# Designing a nanobody against a DUF4488 protein

The target was a DUF4488 domain-containing protein from Bacteroidota, and the sequence used may represent just one domain. The site lay across several strands and neighbouring loops, mixing charged side chains with hydrophobic ones. The binder was a 114-residue nanobody.

Target sequence: MKQLVLVLMVLAAKVAVAQPGQIPTNIKSAFEGVWQYKDKFQINTVKIQFETEKDYALFTDIGTGVAPSKTFKVQLKDNLLVLPAIRNQNDYLEMEIVDGKLYLCTIPAQWDSNGKLIRADTARQECRIFRHVKK

Starting nanobody: DVQLQESGGGLVQAGGSLRLSCAASGSISSLILVGWWRQAPGKEREFVARILGGVSTRLADSVKGRFTISIDSAENTLALQMNRLKPEDTAVYYCFAYAGKNYWGQGTQVTVSS

Predicted structure:
């Protein structure tokens, strides 16, 4: 009786503690929500979402809302959300929260004639500052 | 529209230190991204260190623990403190800023002799 109860408590404790690879709550709180960038001509919108027990975030590029939005899985690396470059699809994307603002940097990928990645061209990166609209 | 000018390069023996400075024509702390890239002979230009949003620093793994990047608000300069220099740190060091466009300085030569 006591040994069976102890085994159940240990299993329950393991389930309650075993969350390696999940995104930390402070990262979720910092990134989650709807974010907007405004320039002279247009407003661009992105959305960042987290699903229970996933080790990635969902990044939705809403843009200006005219074209269909695109959703990507982005990985946490340190304090960044990162989208790796894919030939003929997307460049590198890095996102960081700085003072409650979303800094979204696009980094061009360079490919050889065979489609092999040569480098991420950080020297040509472009960054936009998005402000939080709602979570 | 942002003009960048590096200074502080030179010849130094291995284990030595140098401090690079970069002056900007506008408020450096208000630029979206400022940093240092370097190019060794026969190599591609590579990332060294940067500050994002005036406060968030990142350094390349090859220089962590040896280099420090900072903004001197009083002088309006971006600094790179380089300690425990190695011959493989020999390169032209370029100041970089992003503020709607990419801006580069002319570069400053750092030579580390063995």
């Amino acid at each position: 009786m006591k040994q069976l109860v102890l085994v159940l408590m240990v299993l329950a404790a393991k389930v309650a503690v075993a969350q390696p690879g999940q995104i930390p709550t402070n990262i979720k709180s910092a990134f989650e929500g709807v974010w907007q960038y405004k320039d002279k001509f247009q407003i661009n919108t992105v959305k960042i979402q987290f699903e229970t027990e996933k080790d990635y975030a969902l990044f939705t590029d809403i843009g200006t809302g005219v074209a269909p939005s695109k959703t990507f899985k982005v990985q946490l690396k340190d304090n960044l959300l990162v989208l790796p470059a894919i030939r003929n699809q997307n460049d590198y994307l890095e996102m960081e929260i700085v003072d409650g603002k979303l800094y979204l940097c696009t980094i061009p990928a360079q490919w050889d004639s065979n489609g092999k990645l040569i480098r991420a061209d950080t020297a040509r990166q472009e960054c936009r500052i998005f402000r939080h609209v709602k979570k | 529209d942002v003009q960048l000018q590096e200074s502080g390069g030179g010849l130094v023996q291995a284990g030595g230190s140098l401090r690079l400075s970069c002056a900007a024509s506008g408020s450096i702390s208000s630029l979206i991204l400022v940093g240092w890239w370097r190019q060794a002979p026969g190599k591609e230009r590579e990332f060294v260190a940067r500050i994002l949003g005036g406060v968030s620093t990142r350094l390349a793994d090859s220089v962590k623990g040896r280099f420090t990047i900072s903004i001197d608000s009083a002088e309006n300069t971006l600094a790179l403190q380089m300690n425990r220099l190695k011959p493989e740190d020999t390169a032209v060091y370029y100041c970089f800023a992003y503020a709607g466009k990419n801006y580069w300085g002319q570069g400053t030569q750092v030579t580390v002799s063995s």

Residues are numbered sequentially along each chain, not by an antibody scheme. Nothing was tested at the bench: all structures and effects on binding were computed. Each mutant was built from the best design so far and compared with it.

## CDR2 and the strand around target E96

In the starting model, binder R50 and S56 made polar contacts with target E96, while binder L52 lay against target E96, V98 and Y103.

With G53->Q in CDR2 and N102->I in CDR3, predicted binding came out far weaker. Binder G53 had only grazed target V98 and Y103, and N102 the target's A123 to Q125. The mutant could not be placed reliably, so the cause remained unclear.

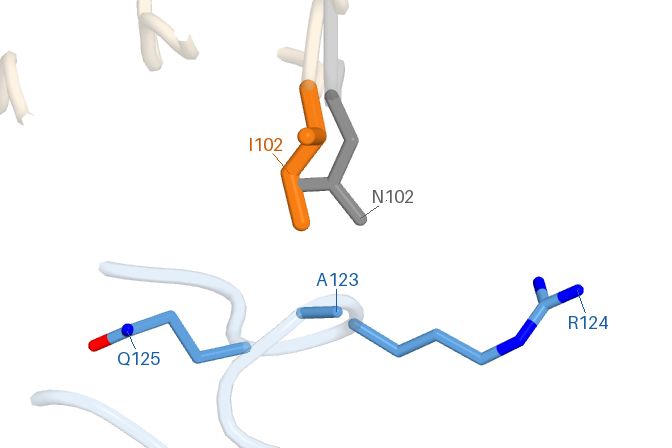
N102->I, overlaid on the earlier pose, is shown near target A123, R124 and Q125, with the old side chain gray, the new one orange and target residues blue. Throughout, dashed lines are the polar contacts of just the one model drawn; a bond that most other predictions lack is treated as absent in the text.

The model suggested that L52->K with V55->H, both in CDR2, raised affinity. Lysine gave up leucine's packing on target V98 but formed salt bridges with E94 and E96, while binder R58 lost its own bridge to E94. Valine had scarcely reached target V98 and D99; histidine rested on both and hydrogen-bonded to D99. Both substitutions were carried forward.

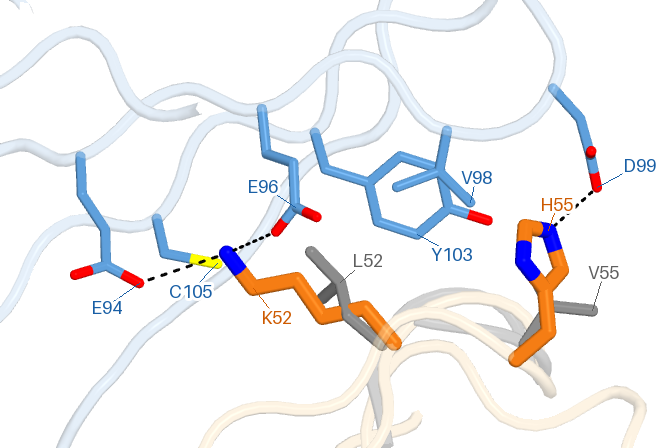
L52->K and V55->H are shown with target E94, E96, V98, D99 and Y103.

The mutant combining G53->I and S56->N was dropped, as it was predicted to bind much worse. Binder S56 had hydrogen-bonded to target E96 and touched V98. No dependable pose emerged, although larger side chains may have crowded this part of CDR2.

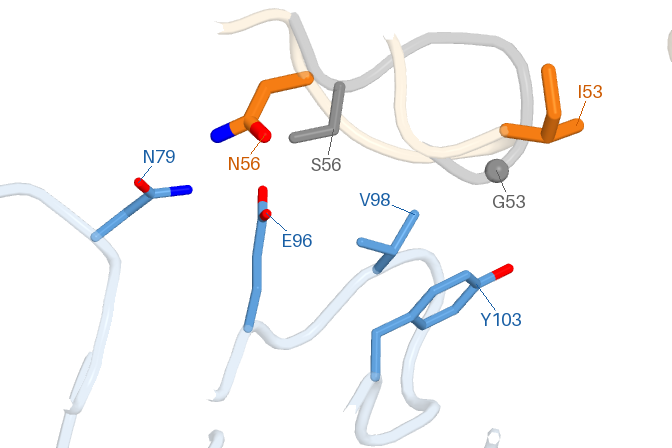
S56->N and G53->I are overlaid on the earlier pose near target N79, E96, V98 and Y103.

The computed effect of H55->W with N102->E was strongly negative. These replaced the histidine bonded to target D99 and an asparagine that by now hydrogen-bonded to the backbone of target Q125. Glutamate cannot donate a hydrogen bond as asparagine can, but the mutant's pose was too uncertain to test that explanation.

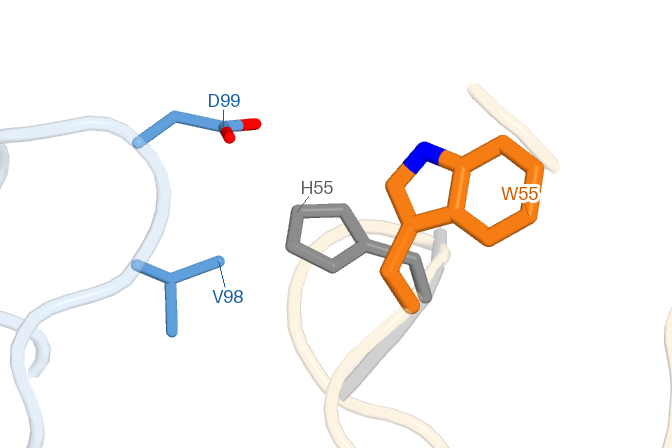
H55->W is overlaid on the earlier pose beside target V98 and D99.

With S56->Y and the CDR3 substitution F96->L, modelled binding fell far below the best design so far. Tyrosine would carry its hydroxyl well beyond the spot where serine met target E96, and binder F96 had only brushed target A123 and Q125. Again, the model found no convincing placement.

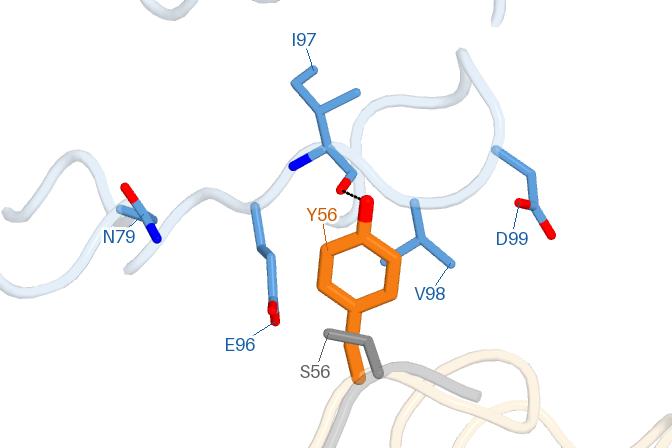
S56->Y is shown with target N79, E96, V98 and D99.

The model suggested that the reversion K52->L increased affinity, and it was kept. Leucine exchanged the salt bridges to target E94 and E96 for packing across E96, V98 and Y103. Burying a charge costs hydration, so this partly hydrophobic patch probably suited leucine better. The design now differed from the start only by V55->H, which isolated that substitution as a predicted gain.

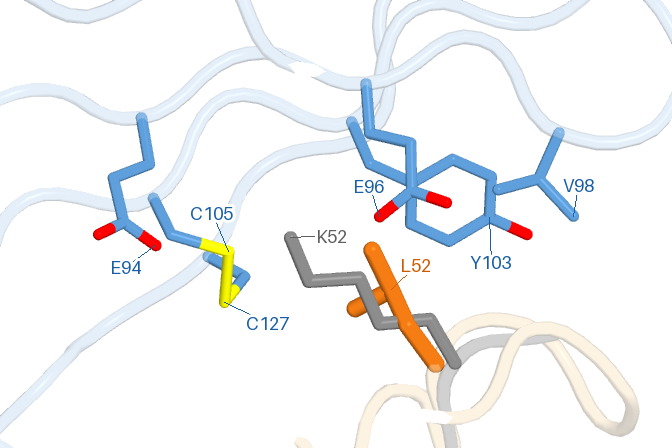
K52->L is shown with target E94, E96, V98 and Y103.

## Target D78 and the stretch around Q125

The mutant with L33->K in CDR1 and R58->Y in CDR2 was predicted to bind better and became the best design so far. Leucine had hardly met target Q125 and C127, whereas lysine hydrogen-bonded to Q125 and formed a salt bridge with E94. Binder R58, modelled here as again bridging to target E94, had sat near the like charge of target K77. Tyrosine removed that likely repulsion, kept the packing on L80, and both lay against and hydrogen-bonded to D78. Framework D61 also gained a salt bridge to target K77, though W37 lost its hydrogen bond to target T122.

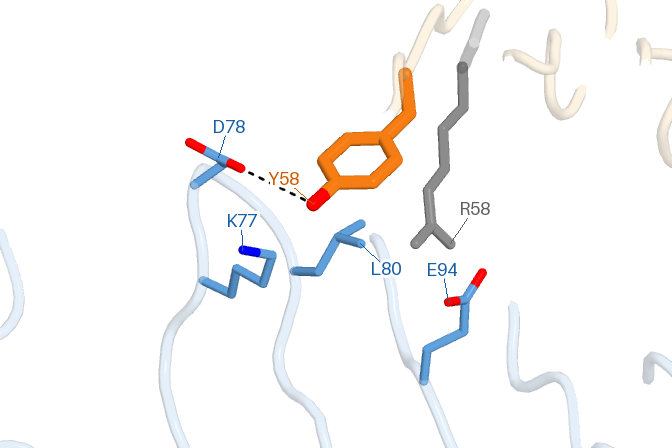
R58->Y is shown with target K77, D78, L80 and E94.

The predicted effect of G53->A with S56->Q was negative. Alanine added packing on target Y103, and glutamine kept serine's hydrogen bond to target E96 while packing against E96 and V98. Framework E44 lost contact with target I118, but the local contacts did not explain the decline.

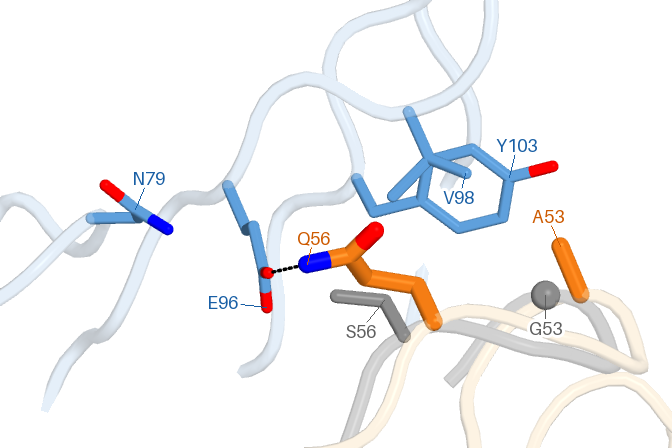
S56->Q and G53->A are shown with target N79, E96, V98 and Y103.

With Y98->M and A99->D in CDR3, predicted binding came out stronger, and both were retained. Methionine covered target Q125, E126 and C127 as tyrosine had, but without the hydrogen bond to the C127 backbone. Neither alanine nor aspartate at binder position 99 held a steady contact. The contacts offered no clear reason for the gain, and neither substitution could be credited alone.

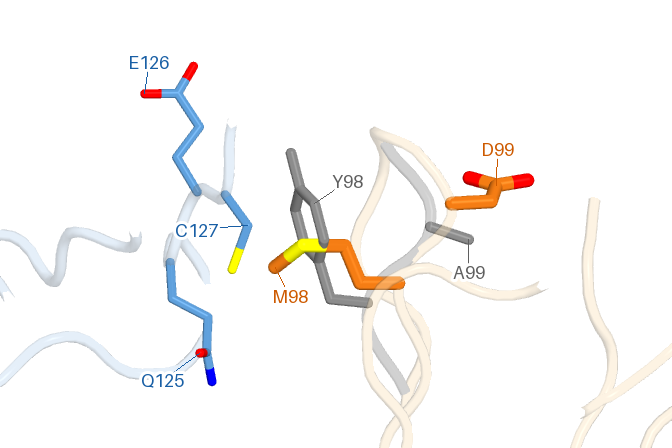
Y98->M and A99->D are shown with target Q125, E126 and C127.

The model suggested that R50->Q with Y58->N lowered affinity sharply. Arginine's salt bridge to target E96 vanished, leaving glutamine barely touching E94. Asparagine still met target L80 but lost tyrosine's hold on D78. Shortening both side chains probably loosened neighbouring anchors at once.

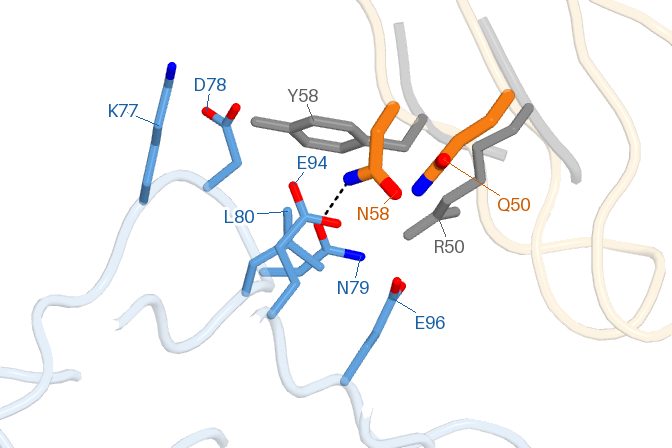
Y58->N and R50->Q are shown with target D78, L80, E94 and E96.

The mutant carrying K33->L and H55->T was set aside, with far poorer predicted binding. Binder K33 had hydrogen-bonded to target Q125, its bridge to E94 no longer appearing in the best design so far; leucine only skimmed Q125 and C127. Threonine lost histidine's contacts with target D99 and barely reached V98. Binder Y58 and D61 also let go of target D78 and K77, respectively, suggesting a wider shift.

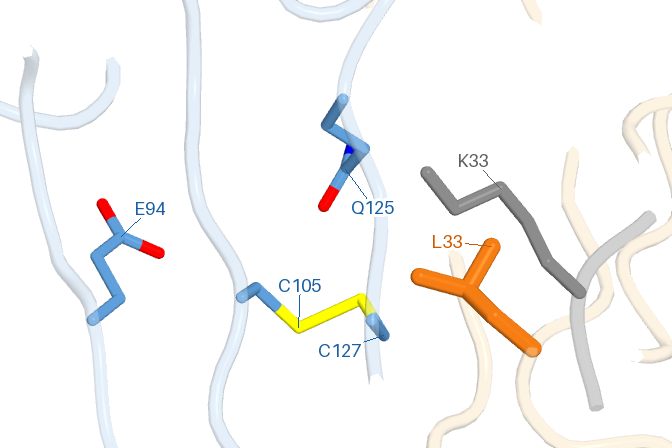
K33->L is shown with target E94, C105, Q125 and C127.

The modelled effect of Y58->F with M98->Y was a large loss. Phenylalanine preserved the packing on target D78 and L80 but lacked the hydroxyl that bonded to D78. Tyrosine at 98 regained its hydrogen bond to the target's C127 backbone. The missing hydroxyl may have mattered, but so may the loss of methionine.

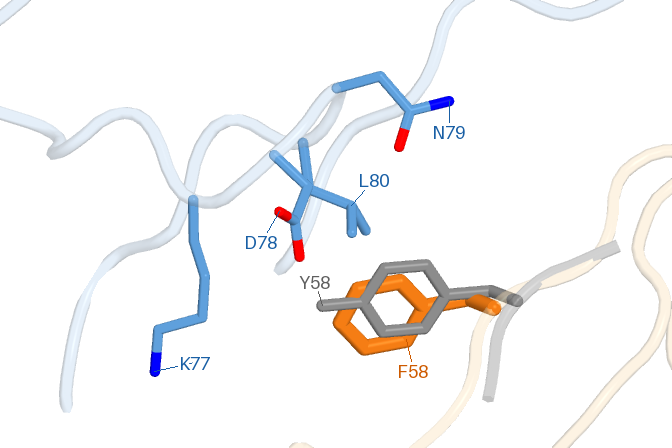
Y58->F is shown with target K77, D78, N79 and L80.

With H55->N and Y58->N, computed binding came out much weaker. Asparagine at 55 kept the hydrogen bond to target D99 but lost the packing on V98 and D99. At 58 it scarcely reached target D78 or L80. The rings therefore seemed to supply coverage that small polar groups could not.

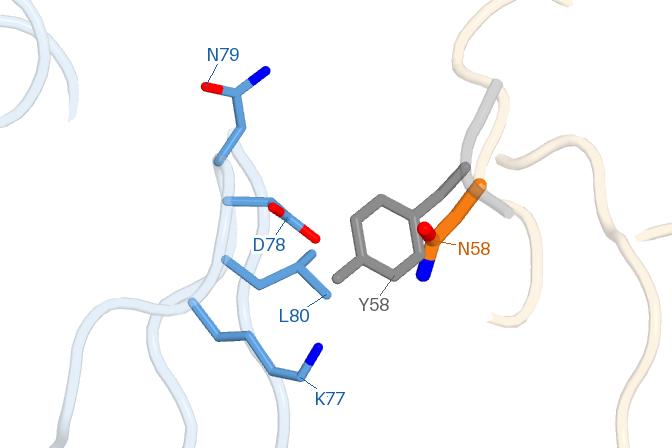
Y58->N is shown with target K77, D78, N79 and L80.

## CDR1 and its partners across the site

The model suggested that I32->L with L52->V left affinity far lower. Binder I32 and L52 had both pressed against target Y103, with L52 also covering E96 and V98. Both replacements were hydrophobic, so shape may have mattered, but no trustworthy pose was available to show how.

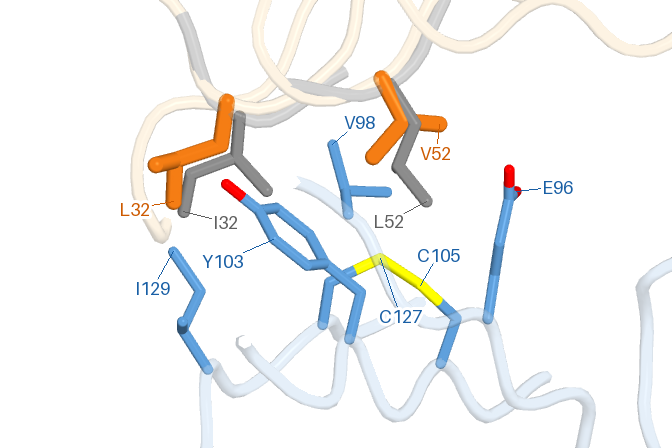
L52->V and I32->L are overlaid on the earlier pose near target E96, V98, Y103 and I129.

The mutant pairing K33->L with Y58->W was predicted to bind far worse and was discarded. It removed the amine that bonded to target Q125 and replaced the phenol at target D78 with a bulkier ring. Its placement was unreliable, so the new contacts were unknown.

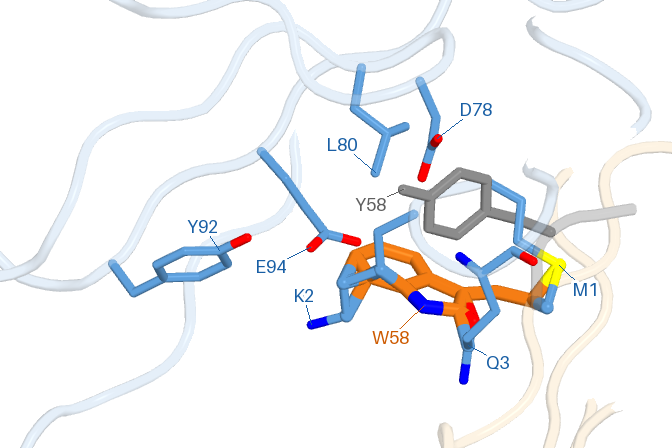
Y58->W is shown with target residues including D78, L80, Y92 and E94.

The predicted effect of K33->L with N102->Q was strongly negative. Both original residues had hydrogen-bonded to target Q125, N102 through the target's backbone while also resting on A123. Disturbing both may have released this loop, though the model settled on no credible pose.

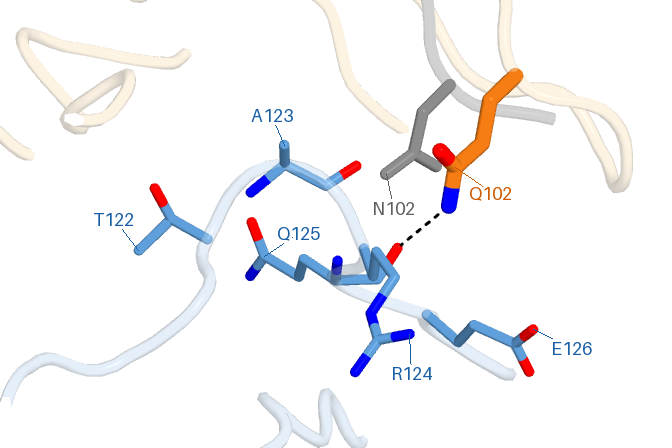
N102->Q is shown with target T122 through E126.

## What the target wants

The best design overall carried L33->K, V55->H, R58->Y, Y98->M and A99->D. It was predicted to bind far better than the start, with a confidently modelled interface.

Final nanobody: DVQLQESGGGLVQAGGSLRLSCAASGSISSLIKVGWWRQAPGKEREFVARILGGHSTYLADSVKGRFTISIDSAENTLALQMNRLKPEDTAVYYCFAMDGKNYWGQGTQVTVSS

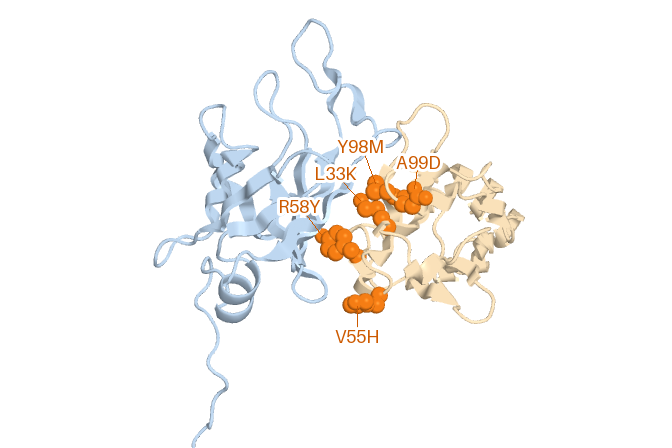
The final complex shows the target in pale blue, the binder in pale orange and side chains differing from the start as orange spheres.

The predictions favored hydrophobic packing edged by polar anchors. Binder I32 and L52 covered target Y103, while R50 supplied a positive charge and S56 a small hydroxyl for target E96. Rings able to hydrogen-bond suited the acidic loops: binder H55 at target D99, and Y58 at D78 and L80. Around target Q125, the model favored hydrogen-bonding side chains at binder 33 and 102, with flexible, hydrophobic M98 alongside. Framework W37 and W104 packed against the target's T122 loop.

The predictions argued against lysine at binder 52, enlarging 53 or 56, returning 33 to leucine, and replacing the rings at 55 and 58. Only the preferences for L52 over lysine and H55 over valine were isolated; the rest were inferred from paired substitutions.